# Side-chain swaps in a minibinder against TsaE

The target was the tRNA threonylcarbamoyladenosine biosynthesis protein TsaE from a Flavobacteriaceae bacterium: MKWSFTLAELEQTATLLLTNSPTKVIRIDGDLGAGKTTLIAAAVKLLGVKDAANSPTFSLINTYEGLNGPIYHFDFYRLNHPDEALDIGLEEYLDSSYPCFIEWGERVLPHLPLHYDHFTLTQETSTSRVLEKHTT

The starting design was a 93-residue minibinder: SDEEQLEAFKKLASGENSAANSLINQGVKDVDVAARIFKTLIKIYGDFLEEVKDEILEQVEKFAERAFKDDEDAQDELMDIMEDAIEDWEDSQ

The predicted pose of the binder on its target:
């Protein structure tokens, strides 16, 4: 499934992301500048987070306070080896009952669960993007 | 195309990949949060609302029964909000 959107349609796109994600683990692929962090920020805002603004590129993980508990946001852009994610306890977060949003998840493929939701975000024009959900 | 959008919506309404199941697994437990999300689905599928409104309400009901188990007032509040939202959309067309 594919959805084309502009910044004005960001909330609608975040709604489609959430309502098409039956697992708690959401991997979003895309190049730098594709808008992954912007889309994740809109999604966690829908889940009740007040101040979701930044990718956790340097810290690997941000924890947001949602209305119904923590929400975890990972960015593995700077990861040198998948096993470095074990040092932050990635498997404990993925096994928790709380949502996990993952940028650059291809860098931790050996540690992802068997079943998760997988999307790709790509630039279509200077002002539009395409969100694609992959079948698992 | 219209057929592709309706087919995508039917996937949201069916089985373990349903919108209701997705929101339960995201930990949505607040009436206002749920209402905002389902109202946005009405906006996304507004051109097909006559074809999909019963399935949207069914998803709202499935969600409400699970998210607000033992809280019939919250279930009723969400259902009332969503029935009104569908009427408001229909009146605006």
């Amino acid at each position: 499934m594919k959805w084309s959107f502009t910044l004005a349609e960001l909330e609608q796109t975040a709604t489609l992301l959430l309502t098409n994600s039956p697992t708690k683990v959401i991997r979003i692929d895309g190049d730098l500048g594709a808008g992954k962090t912007t889309l994740i920020a809109a999604a966690v805002k829908l889940l009740g987070v007040k101040d979701a603004a930044n990718s956790p590129t340097f810290s690997l993980i941000n924890t947001y306070e949602g209305l119904n508990g923590p929400i975890y946001h990972f960015d593995f852009y700077r990861l040198n080896h998948p096993d470095e994610a074990l040092d932050i306890g990635l498997e404990e977060y993925l096994d928790s009952s709380y949502p996990c949003f993952i940028e650059w998840g291809e860098r931790v493929l050996p540690h992802l669960p068997l079943h998760y939701d997988h999307f790709t975000l790509t630039q279509e024009t200077s002002t539009s993007r395409v969100l694609e959900k992959h079948t698992t | 195309s219209d057929e592709e959008q309706l087919e995508a919506f039917k996937k949201l309404a069916s089985g373990e990949n349903s919108a209701a199941n997705s929101l339960i697994n995201q930990g949505v437990k607040d009436v206002d949060v749920a209402a905002r999300i389902f109202k946005t689905l009405i906006k996304i599928y507004g051109d097909f609302l006559e074809e999909v409104k019963d399935e949207i309400l069914e998803q709202v009901e499935k969600f409400a029964e699970r998210a607000f188990k033992d809280d019939e007032d919250a279930q009723d509040e969400l259902m009332d909000i969503m029935e009104d939202a569908i009427e408001d959309w229909e009146d605006s067309q």

The site centred on the TsaE helix running through Glu11, Thr15 and Thr19, plus the following loop, Ser21 to Lys24. Around it lay the target's first strand, Leu46, Leu47 and a loop carrying Leu67 and Asn68. The binder faced this surface with its first three helices and their connecting loops.

Nothing was tested at the bench: all structures and effects on binding were model predictions. Each round started from the best design so far, called the baseline, and every swap was in the binder.

## Round 1: Ser22Tyr and Tyr45His

Ser22Tyr with Tyr45His sent predicted affinity sharply down. Binder Ser22, on helix 2, had hydrogen-bonded to the backbone of target Thr19 and Ser21, while binder Tyr45 only grazed target Leu16. The variant could not be placed reliably. A bulky ring probably did not fit so close to the target backbone, though the swaps were not separated.

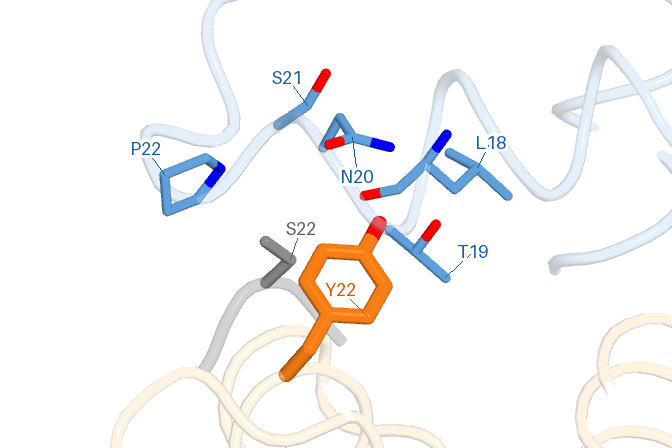
Ser22Tyr beside target Leu18 to Pro22, with the old side chain gray, the new one orange and target residues blue. In every panel, a dashed line is a polar contact in that particular model; some don't hold up in repeat predictions, and the text doesn't count them.

## Round 2: Leu23Gln

Leu23Gln came out far behind in the prediction. The helix 2 leucine had rested against target Thr19, and with glutamine no dependable binding mode emerged. A polar amide is costly to bury without partners, which suggested that this spot needed a hydrophobic side chain.

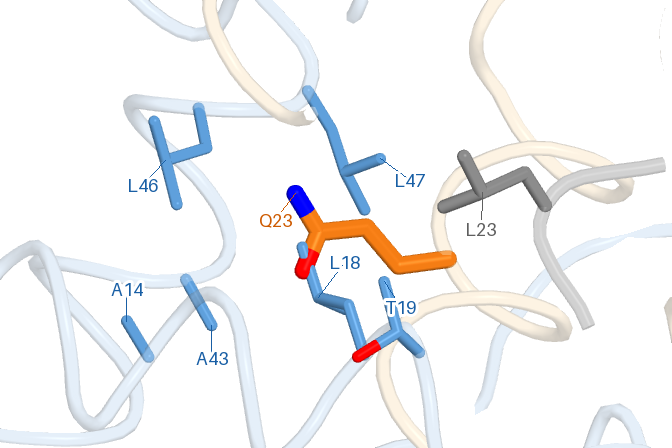
Leu23Gln overlaid on the baseline pose, near target Leu18, Thr19, Leu46 and Leu47.

## Round 3: Arg36Glu and Leu41Ile

Predicted affinity fell with Arg36Glu and Leu41Ile, both on helix 3. The arginine had formed a salt bridge with target Glu11 and leaned on target Leu46; glutamate instead put negative charges close together. The leucine had touched target Thr15 and Thr19, but isoleucine reached only Thr15. Repulsion, lost packing or both could have been responsible.

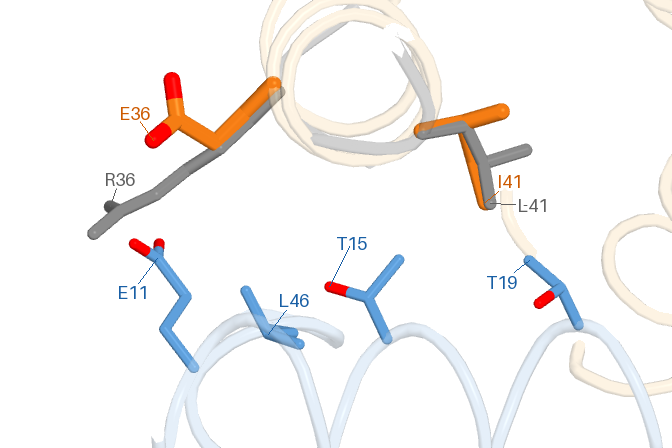
Arg36Glu and Leu41Ile with target Glu11, Thr15, Thr19 and Leu46.

## Round 4: Ser22Val and Asn25Lys

Combining Ser22Val and Asn25Lys caused a large fall in predicted affinity. Valine sat against target Thr19 and Pro22 but had no hydroxyl for serine's hydrogen bonds. Lysine lost asparagine's bond to the backbone of target Pro22 and merely brushed that loop. Binder Ala19 and Gln26 also lost packing. Losing the polar grip on the target backbone was a plausible cause.

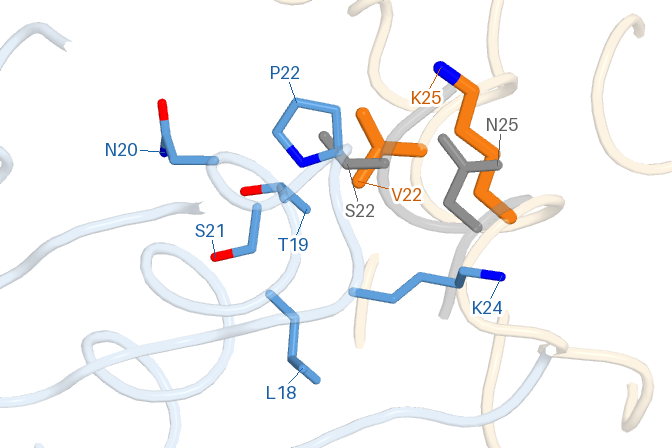
Ser22Val and Asn25Lys with target Thr19, Ser21, Pro22 and Lys24.

## Round 5: Asn17Met

With Asn17Met, the design dropped far behind in the prediction. This binder loop residue had lain against target Pro22, and the variant gave no trustworthy complex. That modest contact did not explain so large a loss; asparagine may have helped shape the loop.

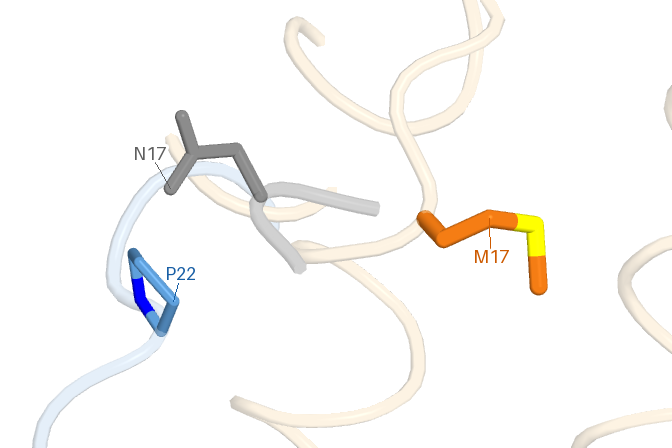
Asn17Met superimposed on the baseline pose beside target Pro22.

## Round 6: Thr40Asn and Phe48Val

Predicted affinity rose with Thr40Asn and Phe48Val, and both entered the baseline. On helix 3, threonine had simply rested against target Gln12 and Thr15, whereas asparagine hydrogen-bonded to target Glu11 and Thr15. Binder Val33 also gained contact with target Leu47. Binder position 48, in a loop, made no lasting target contact either way. An amide suits acidic and hydroxyl partners, so the new bonds were the likeliest explanation, but neither swap was tried alone.

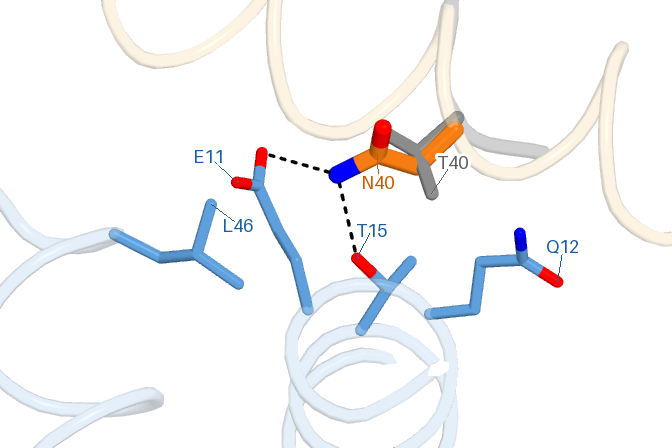
Thr40Asn among target Glu11, Gln12, Thr15 and Leu46.

## Round 7: Ser22His and Gln26Lys

Ser22His plus Gln26Lys finished far behind the new baseline in the prediction. The serine had bonded to the backbone of target Thr19 and Ser21; the glutamine had bonded to that of Ser21 and touched target Leu18. Neither replacement held a steady contact, the binder shifted, and its Leu23 and Leu41 lost packing. The original pair seemed to help position helix 2.

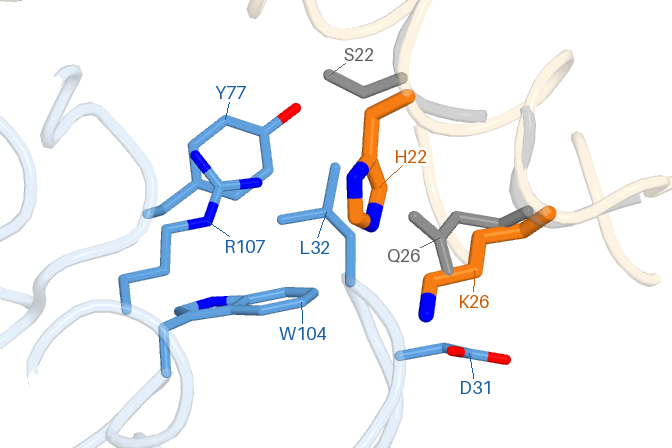
Ser22His and Gln26Lys, with the old binder laid onto the new pose, near target Asp31, Leu32, Tyr77, Trp104 and Arg107.

## Round 8: Asn40Leu

Asn40Leu lowered predicted affinity. Leucine still touched target Glu11 and Thr15 and also reached target Leu46, but it could not make asparagine's hydrogen bonds. Since the side chains are similar in size, polar pairing appeared to be worth more here than extra hydrophobic contact.

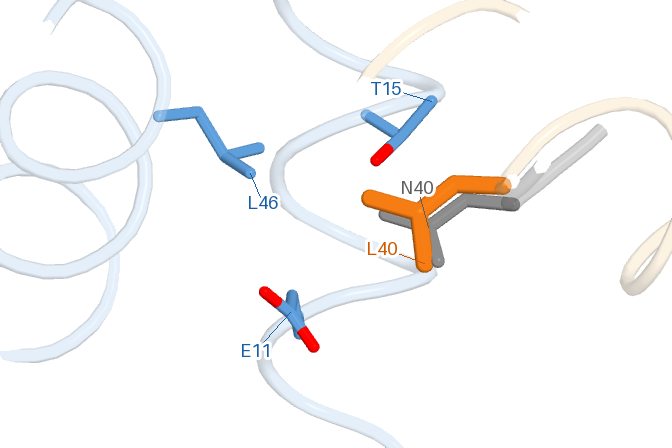
Asn40Leu with target Glu11, Thr15 and Leu46.

## Round 9: Val33Ala and Lys43Phe

After Val33Ala and Lys43Phe, predicted affinity fell steeply. At opposite ends of helix 3, the valine had met target Leu47 and the lysine target Gln12. The variant's placement was too uncertain to read contacts from. Alanine may have left a gap, or phenylalanine may have suited its polar neighbour poorly.

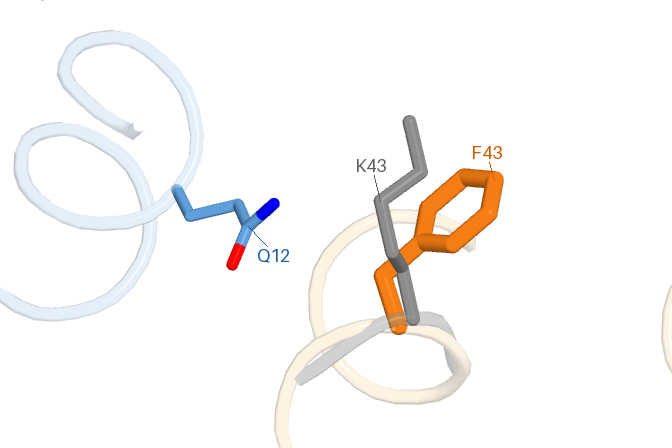
Lys43Phe overlaid on the baseline pose next to target Gln12.

## Round 10: Asn17Ile and Ile44Tyr

The Asn17Ile and Ile44Tyr pair landed far behind in the prediction. Binder Asn17 had only skimmed the target in this baseline, while binder Ile44 nestled among target Gln12, Thr15 and Leu16. No convincing complex formed in the model. Tyrosine may have crowded that patch, but replacing Asn17 had already been costly by itself in round 5.

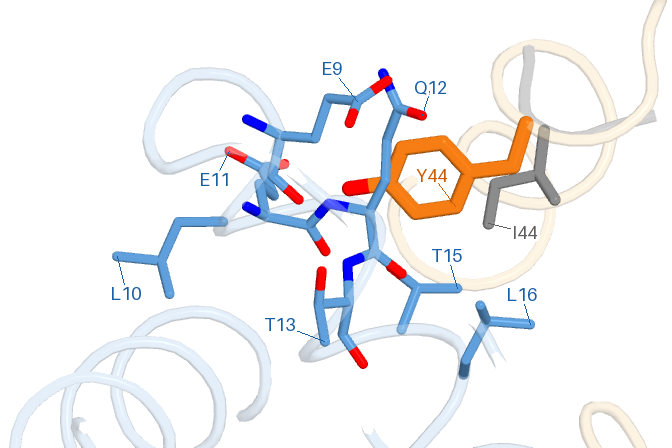
Ile44Tyr laid onto the baseline pose, facing target Gln12, Thr15 and Leu16.

## Round 11: Lys10Glu and Asn40Leu

Lys10Glu together with Asn40Leu brought a large fall in predicted affinity. Leucine again gave up the hydrogen bonds to target Glu11 and Thr15 while reaching target Leu46, and binder Leu23 lost touch with target Leu18. The fall exceeded that in round 8, implicating Lys10Glu. Neither residue at that helix 1 position had a steady target contact, so the reason remained unclear.

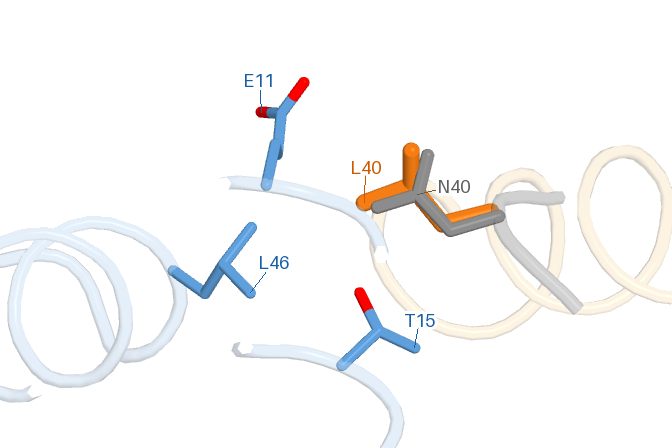
Asn40Leu beside target Glu11, Thr15 and Leu46.

## Round 12: Asp32Asn and Ile81Lys

Asp32Asn and Ile81Lys left predicted affinity about level and were not kept. Neither position engaged the target consistently, before or after. The backbone of binder Lys29 gained a hydrogen bond to target Asn68, while binder Ser22, Leu23 and Lys43 lost packing against target Ser21, Leu18 and Gln12, respectively. Some contacts could evidently change with little net effect.

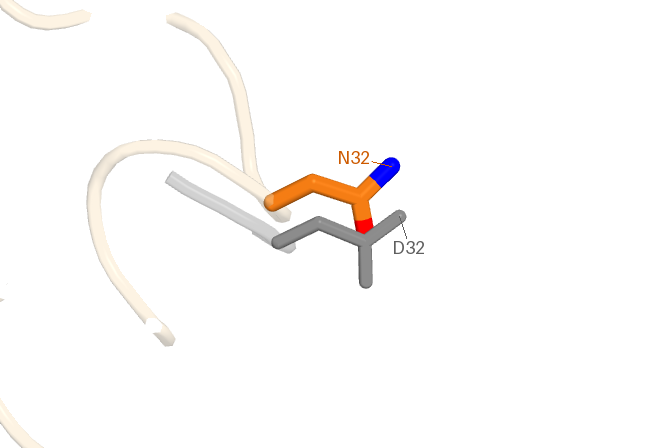
Asp32Asn, with no target residue near enough to draw.

## Round 13: Ile44Thr

Ile44Thr came out behind in the prediction. Isoleucine had spanned target Gln12, Thr15 and Leu16, but threonine retained only Leu16. Both are beta-branched, so the smaller size and greater polarity of threonine probably left this stretch of helix less well covered.

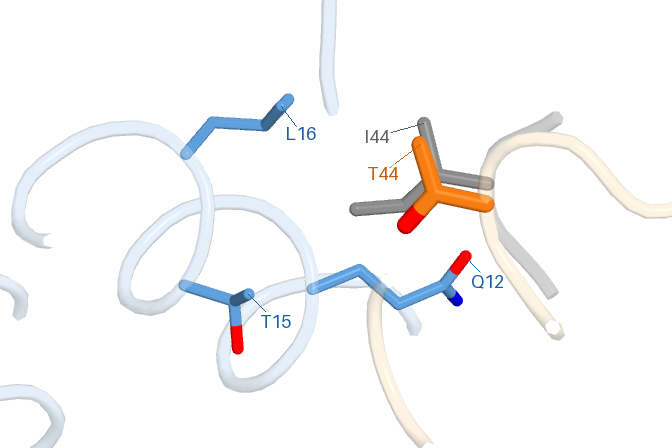
Ile44Thr against target Gln12, Thr15 and Leu16.

## Round 14: Ile37His

Predicted affinity fell heavily with Ile37His. The helix 3 isoleucine had made a hydrophobic contact with target Leu46, and the variant found no reliable position on TsaE. A flat, polar ring was presumably a poor substitute beside that leucine.

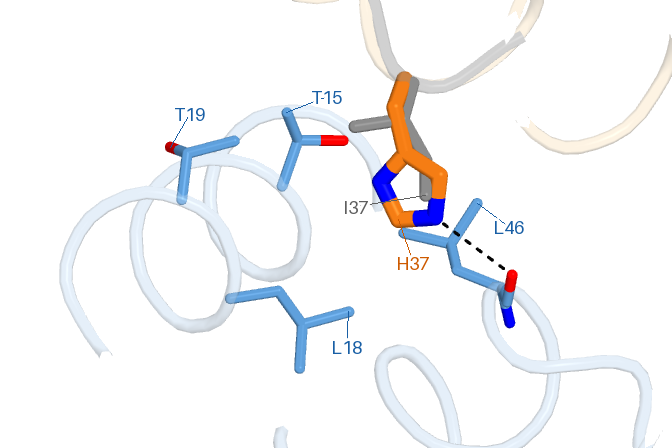
Ile37His with target Thr15, Leu18, Thr19 and Leu46.

## Round 15: Ser22Tyr and Leu23Phe

Ser22Tyr, this time with Leu23Phe, put the design far behind in the prediction. The serine had bonded to the target backbone, and the leucine had fitted against target Leu18 and Thr19. The new complex was too uncertain to interpret, but adjacent aromatic rings may have kept helix 2 from seating.

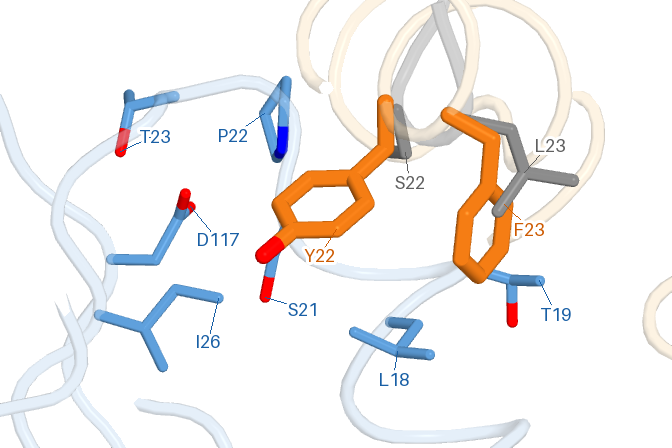
Ser22Tyr and Leu23Phe overlaid on the baseline pose, near target Leu18, Thr19, Ser21 and Pro22.

## Round 16: Ala8Glu

Ala8Glu came out ahead in the prediction and joined the baseline. On helix 1, alanine had scarcely reached target Met1. Glutamate lay against target Trp3 and hydrogen-bonded to it, although binder Leu23 lost contact with target Leu18. The longer side chain probably bridged a gap to the strand, where a tryptophan can donate a hydrogen bond to a carboxylate.

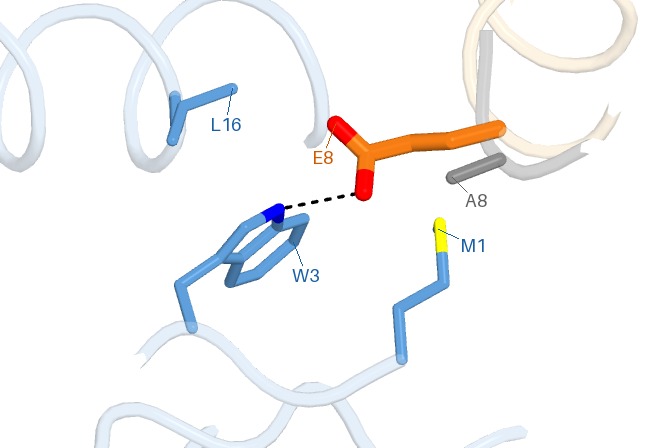
Ala8Glu with target Met1, Trp3 and Leu16.

## The resulting design

The best design carried Ala8Glu, Thr40Asn and Phe48Val and came out far ahead of the start in the prediction, with a confidently modelled interface.

Its sequence was: SDEEQLEEFKKLASGENSAANSLINQGVKDVDVAARIFKNLIKIYGDVLEEVKDEILEQVEKFAERAFKDDEDAQDELMDIMEDAIEDWEDSQ

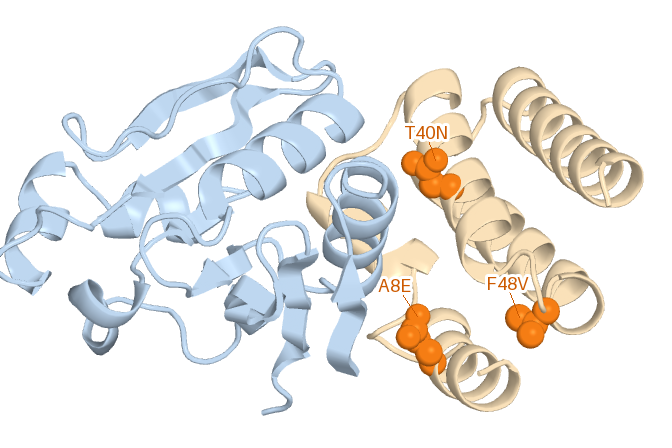
The whole final complex, with TsaE pale blue, the binder pale orange, and the Ala8Glu, Thr40Asn and Phe48Val side chains as orange spheres.

## What TsaE wants from a binder

On binder helix 2, the predictions favored neutral polar side chains that bond to the target backbone from Leu18 to Pro22: a small serine at 22, with amides at 25 and 26. These were only changed in paired swaps, so their individual weights remained uncertain.

For packing, they favored aliphatic residues: binder Leu23 against target Thr19, binder Ile37 against target Leu46, and binder Ile44 across target Gln12, Thr15 and Leu16. Binder Val33 and Leu41 fitted the same pattern on less direct evidence.

Around that packing, they favored matched polar partners: binder Arg36 for target Glu11, binder Asn40 for target Glu11 and Thr15, and binder Glu8 for target Trp3.

Judged by single swaps, the things to avoid in the binder were polar replacements at 23, 37 or 44, leucine at 40, and methionine in place of Asn17. Paired swaps also argued against bulk at 22, negative charge facing target Glu11, and glutamate at binder position 10.